Student: The target is chloroplastic peptide methionine sulfoxide reductase B1 from Arabidopsis thaliana.

Target sequence: EAEKNEFASLSENEWKKRLTPEQYYITRQKGTERAFTGEYWNSKTPGVYNCVCCDTPLFDSSTKFDSGTGWPSYYQPIGNNVKTKLDLSIIFMPRQEVVCAVCNAHLGHVFDDGPRPTGKRYCLNSAALKLNALEKTRD

Starting minibinder: QEIPLSPEQLALLARLQDYRRRFKALQRANLPIDPAEMKEFLELSREALKNMSPEQIFYAIRRYFPQ

A model of the two together, with the target as the first chain:
């Protein structure tokens, strides 16, 4: 059906071949990068952030904001290209996990303390994302 | 070893256990969680952290939320 795609059948060994160890740890083993160490936490470069695993466009840079947390933060995803799941791994601190809707890559978590217009803060791992920067036009 | 918990603290923990059990079942069945129940669950979780000492929290985790 509609949920069947080429990424659903990939083995963990196949993901290890496609991804760096850090990317695999973050996206396939639900890891978290250390705050203030990722590539994009302070990036202001215009462009589109894609899933590092399957290249699905996930966040437009226009929705990126400085949250002060040390992780890249966005207030709105592109279309329905991410999904959320309740994360009960921390007792008394439940969170909403954010995953790529196409390949289920772990991206990070979303919170309700974000800015207008959505009120959402999608707090993601840089290692789960690949920025396709807008090219400057030569004159 | 035994850390006393008030009746109010015990009632709060029971509600959290119930929500957690039900939400895990819904996730296993790939069913949505009611947004109003999610909001209440988050509020109760914050209340538990605010209204319990660190010793009580460790005790409650071991006693009422085992792995």
């Amino acid at each position: 059906e509609a949920e069947k795609n080429e990424f659903a059948s990939l083995s963990e060994n196949e993901w290890k071949k496609r991804l760096t160890p850090e990317q695999y740890y973050i996206t396939r083993q639900k890891g978290t990068e250390r705050a203030f160490t990722g590539e994009y936490w302070n990036s202001k470069t215009p462009g589109v952030y894609n899933c590092v695993c399957c290249d699905t466009p996930l966040f437009d840079s226009s929705t990126k904001f400085d949250s002060g947390t040390g992780w890249p933060s966005y207030y709105q995803p592109i279309g329905n290209n991410v999904k959320t799941k309740l994360d009960l791994s921390i007792i008394f601190m439940p969170r909403q996990e954010v995953v790529c809707a196409v390949c289920n890559a772990h991206l990070g978590h979303v919170f309700d303390d974000g800015p207008r217009p959505t009120g959402k803060r999608y707090c993601l791992n840089s290692a789960a994302l690949k920025l396709n920067a807008l090219e400057k036009t030569r004159d | 070893q035994e850390i006393p918990l008030s009746p109010e603290q015990l009632a709060l923990l029971a509600r959290l256990q119930d929500y957690r059990r039900r939400f895990k079942a819904l996730q296993r069945a790939n069913l949505p969680i009611d947004p109003a129940e999610m909001k209440e669950f988050l509020e109760l979780s914050r209340e538990a952290l605010k209204n319990m000492s660190p010793e009580q929290i460790f005790y409650a985790i071991r006693r009422y939320f085992p792995q």

Tutor: All the structures and binding outcomes we discuss are computed predictions, not measurements.

Student: What does R20F+F41R do to the binder?

Tutor: It is predicted to weaken binding. In the parent, R20 hydrogen-bonds to the backbone of target L88, and F41 rests against target L88 and P94. The mutant cannot be placed reliably, so its contacts are unknown, and neither mutation can be blamed alone. The parent stays.

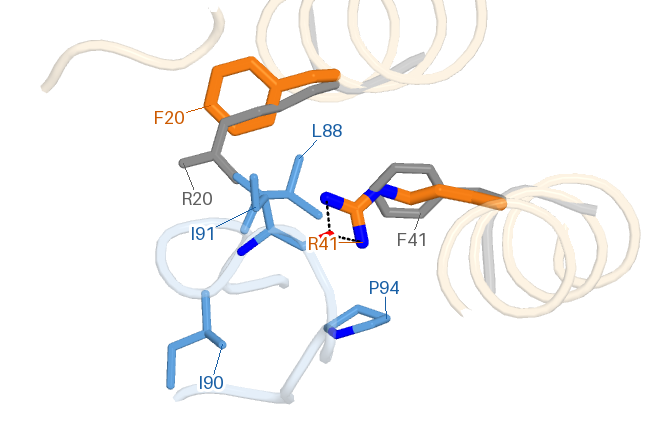
R20F+F41R near target L88, I90, I91 and P94, with the old binder overlaid on the new pose, old side chains gray, new ones orange and target residues blue. Only one of the repeated predictions is pictured each time, with dashes for its possible hydrogen bonds; only those that persist from model to model count as bonds in the text.

Student: How about F41Y+S45M?

Tutor: The pair is predicted to be neutral and is not kept. Binder F41 and S45 both touch target P94 in the parent, and S45 also meets F92. The mutant's pose is uncertain, so contacts cannot explain the result.

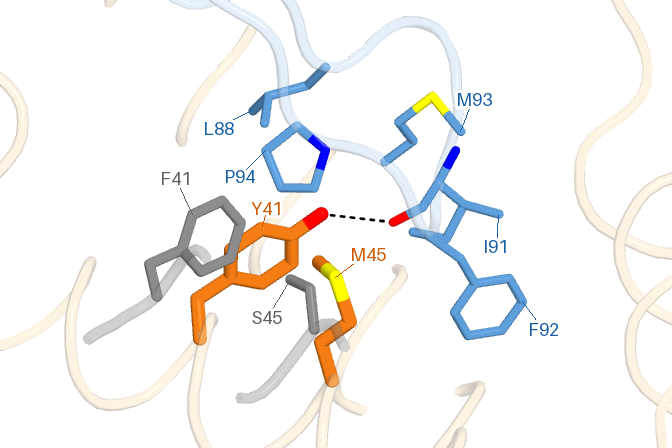
F41Y+S45M beside target L88, I91, F92, M93 and P94.

Student: And I61Q, in the binder's third helix?

Tutor: It is predicted to strengthen binding greatly, and this mutant becomes the parent. Isoleucine only packs against target I91 and F92. Glutamine lies against I90 and F92 and hydrogen-bonds to the backbone of S89 and I91 in that target loop. Binder S45 also gains hydrogen bonds to the backbone of target I91 and F92. The likely lesson is that a loop with greasy side chains still has polar backbone groups needing partners, which an amide can supply.

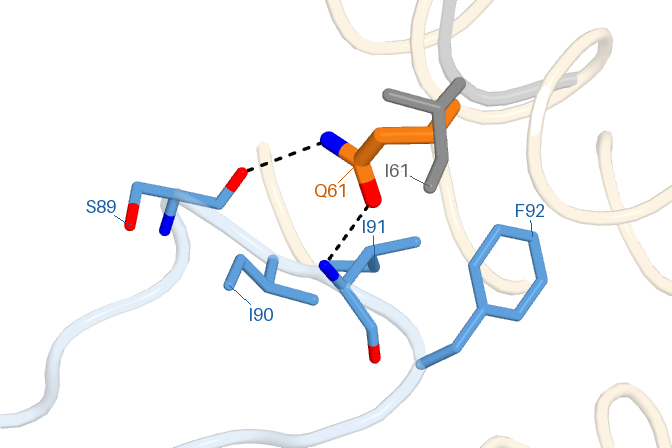
I61Q with target S89, I90, I91 and F92, the old binder overlaid on the new pose.

Student: What happens with K24R, in the first helix?

Tutor: It is predicted to leave binding about the same, so K24 stays. Lysine grazes target L88, and arginine only brushes L88 and S89. Exchanging positive side chains with so little contact probably matters little.

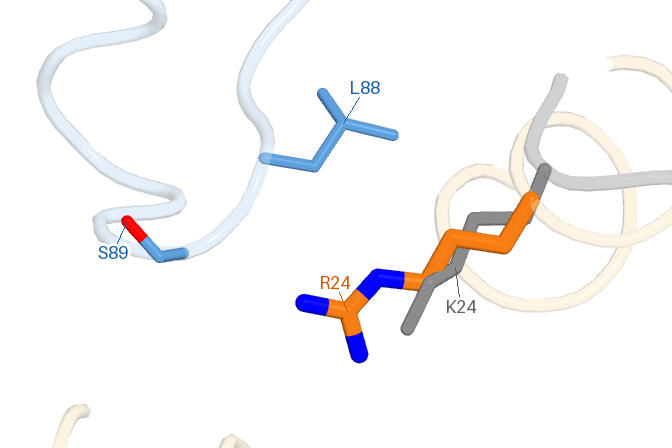
K24R beside target L88 and S89.

Student: What about R20F by itself?

Tutor: That is predicted to be harmful, and the parent stays. Both side chains contact target L88 and I91. Elsewhere, the binder gains packing on target L86 and L88, while its L16 loses target I91 and its Q61 loses target I90. This mixed exchange offers no clear explanation.

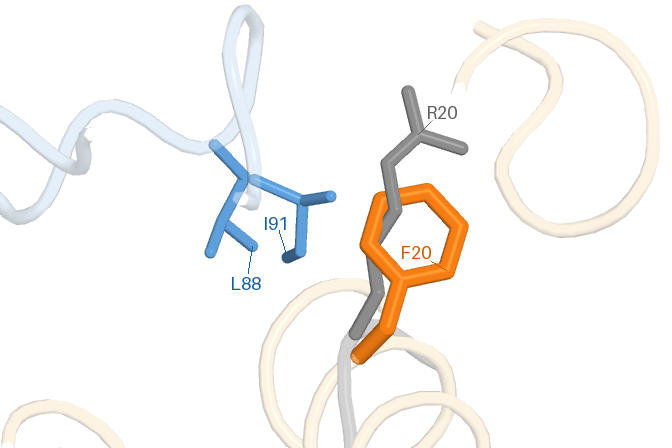
R20F against target L88 and I91.

Student: How does R20V+A48V+M52W+I57E fare?

Tutor: It is predicted to impair binding and is dropped. The shorter V20 keeps target I91 but no longer reaches L88. Binder V48 and E57 still touch target F92, W52 loses that contact, and binder S45 loses its hydrogen bond to the F92 backbone. Poorer packing or the lost bond could contribute, but the mutations' effects cannot be separated.

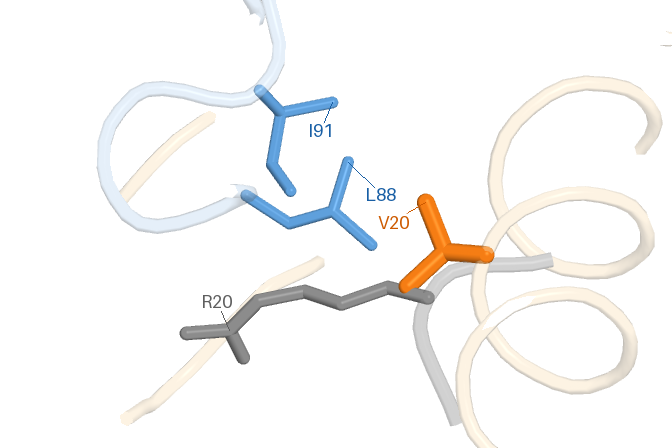
R20V with target L88 and I91.

Student: And R20W+Q27I+M52T+I57V?

Tutor: This combination is predicted to be deleterious, so the parent is unchanged. Binder W20 still covers target L88 and I91, and T52 and V57 still meet target F92. Binder I27 touches target L86, but its hydrocarbon side chain cannot make glutamine's hydrogen bond to that strand's backbone. The bond from binder S45 to target F92 also disappears. Those polar losses are plausible causes, though neither is isolated.

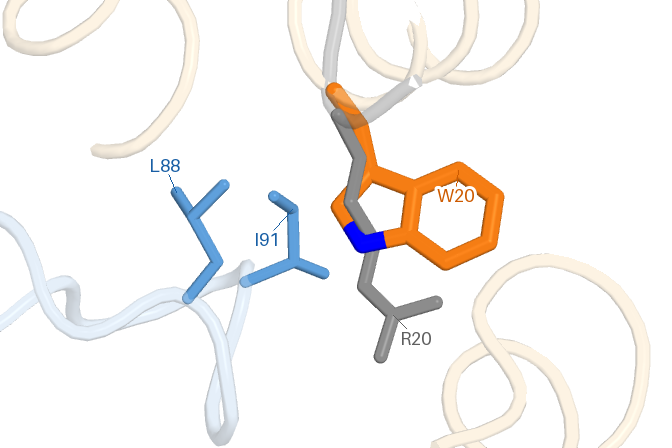
R20W with target L88 and I91.

Student: What comes of R20F+L42F+L49A+I57K?

Tutor: It is predicted to be slightly helpful, and all four mutations enter the parent. In the binder's second helix, L42 touches only target P94, whereas the larger F42 spans L86, P94 and R95. Binder A49 and K57 contact target F92, and F20 retains target L88 and I91. The broader reach of F42 is an appealing explanation, but it arrives with other changes. Notice that R20F, unfavorable alone, is carried along, so being kept does not make a mutation useful.

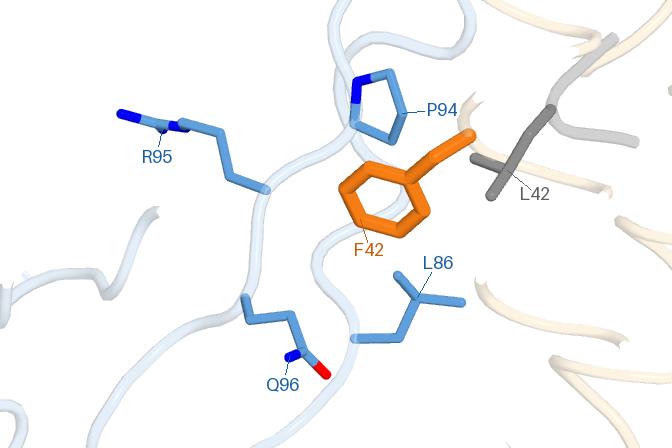
L42F among target L86, P94, R95 and Q96.

Student: What if K57I restores the binder's isoleucine?

Tutor: The reversal is predicted to be neutral, and K57 remains. Either side chain rests against target F92, lysine presumably through its hydrocarbon stem. This suggests that the positive charge is not behind the preceding gain.

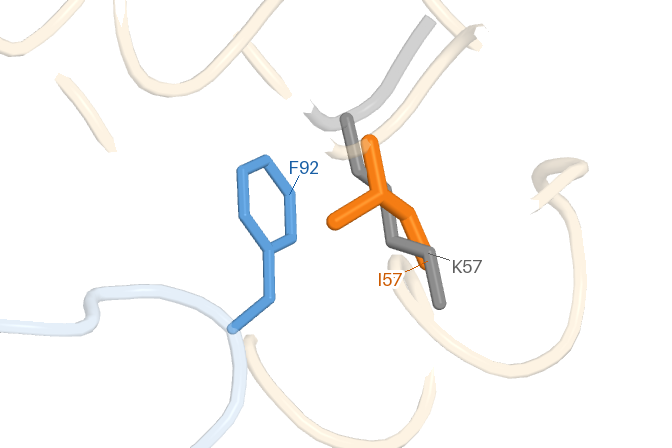
K57I next to target F92.

Student: And K57V?

Tutor: It is predicted to be harmless, with no gain to carry forward. Valine also touches target F92, so this position seems tolerant. Both this mutant and K57I lose the hydrogen bond between binder S45 and target F92 without apparent cost, which cautions against blaming earlier setbacks on that bond alone.

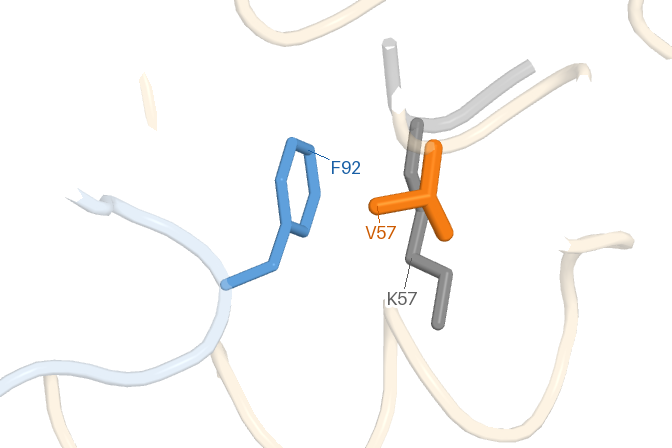
K57V next to target F92.

Student: What does M38R do in the second helix?

Tutor: It is predicted to make little difference, so the parent keeps M38. Methionine lies against target L86. Arginine preserves that contact and also reaches target Q96, packing against it and forming a hydrogen bond. An added bond need not bring a net benefit, since polar groups give up water to make it.

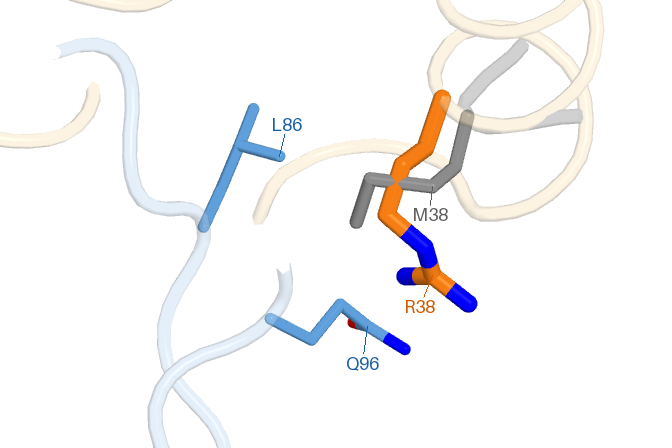
M38R with target L86 and Q96.

Student: What about P35E+M38R?

Tutor: Together they are predicted to improve binding, and this mutant becomes the parent. Binder P35 has no lasting contact with the target, but E35 forms a salt bridge with target K120. Binder R38 meets target L86 and Q96 as before, and now forms a salt bridge with D112. Each also sits near a like charge, E35 by target D112 and R38 by target K120, yet the pairs appear complementary overall. Since M38R alone changes little, P35E makes the difference here, though whether it would help without R38 is unknown.

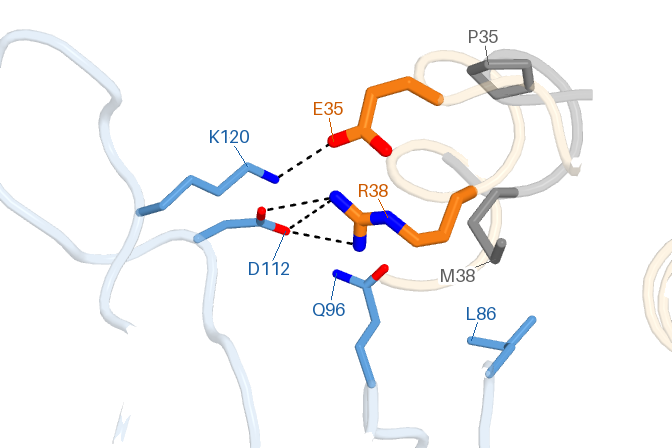
P35E+M38R with target L86, Q96, D112 and K120.

Student: How does Q27N+E35P+F42Y+S45A compare?

Tutor: It is predicted to be harmful and is set aside. Restoring binder P35 removes the salt bridge to target K120, and binder R38 loses target D112 and Q96. A45 lacks the hydroxyl that bonds to the backbone of target I91 and F92. Y42 loses target R95, while N27 keeps the backbone bond to target L86 but not the packing. Any of these losses could contribute.

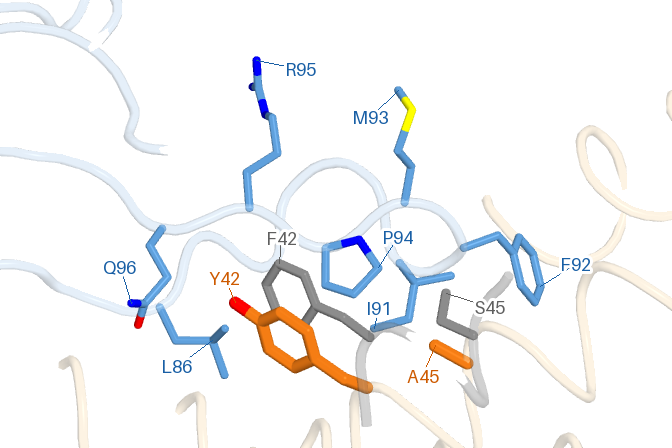
F42Y+S45A with target L86, I91, F92, M93, P94, R95 and Q96.

Student: And Q27N+R38M+S45A+Q61N?

Tutor: This set is predicted to weaken binding severely, so the parent stands. Binder M38 still touches target L86 and Q96, but loses the hydrogen bond to Q96 and the salt bridge to D112. Binder E35, though unchanged, loses target K120, again suggesting that the binder's two charges support each other. A45 gives up its bonds to the target backbone. The shorter N27 and N61 keep theirs but lose packing on target L86 and I91, respectively. How the damage divides among them is unresolved.

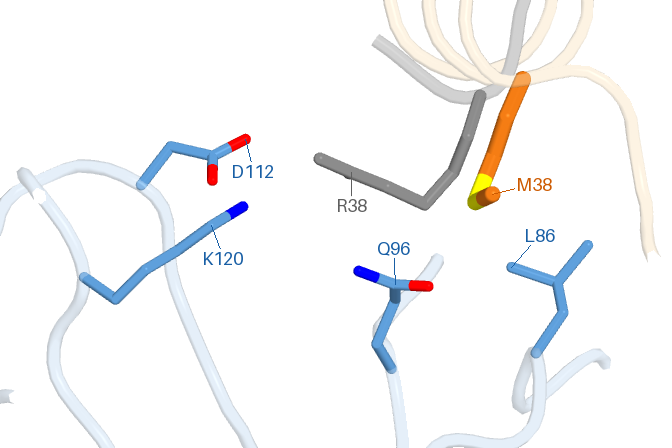
R38M with target L86, Q96, D112 and K120.

Student: What happens with L13I+Q27N?

Tutor: It is predicted to be probably deleterious, though some doubt remains, and it is not kept. Binder L13 reaches target F92, while the differently branched I13 makes no consistent contact. N27 again bonds to the backbone of target L86 without glutamine's packing. Even conservative swaps may loosen the fit, but neither is tested alone.

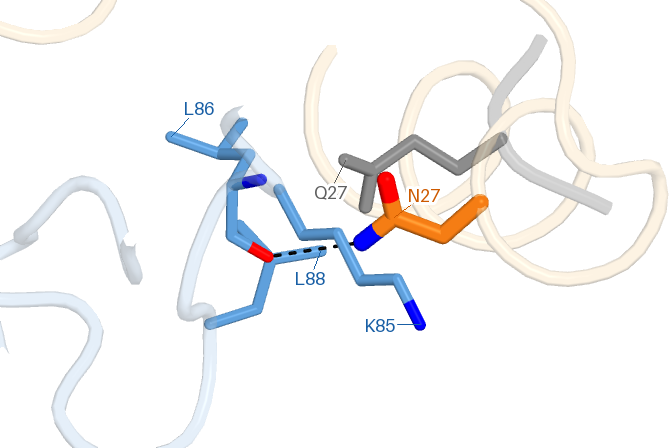
Q27N near target K85, L86 and L88.

Student: Which design comes out best overall?

Tutor: The parent formed by adding P35E+M38R, which is predicted to bind far better than the start. Altogether it carries R20F+P35E+M38R+L42F+L49A+I57K+I61Q, and its interface is modelled with confidence.

Final sequence: QEIPLSPEQLALLARLQDYFRRFKALQRANLPIDEAERKEFFELSREAAKNMSPEQKFYAQRRYFPQ

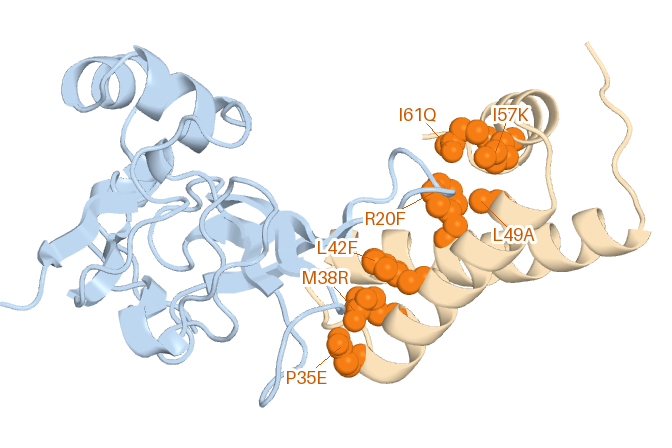
The whole final complex, with the target pale blue, the binder pale orange and side chains that differ from the start as orange spheres.

Student: So what does this target want from a binder?

Tutor: The predictions favor polar partners for its exposed backbone, surrounded by hydrophobic packing. Binder Q61, bonding to target S89 and I91, has the clearest support. Binder S45 offers a small hydroxyl to the same loop and Q27 a long amide to target L86, though their replacements appear only in combinations. Around them, binder F20, F41 and F42 cover target L86, L88, I91 and P94, although phenylalanine at 20 is no gain by itself. Binder L13, A48, A49, M52 and the tolerant position 57 surround target F92. The predictions also favor binder E35 and R38 together, opposite target K120 and D112. They argue against splitting that charged pair, and against combinations that shorten the glutamines or trade backbone-bonding side chains for purely hydrophobic ones.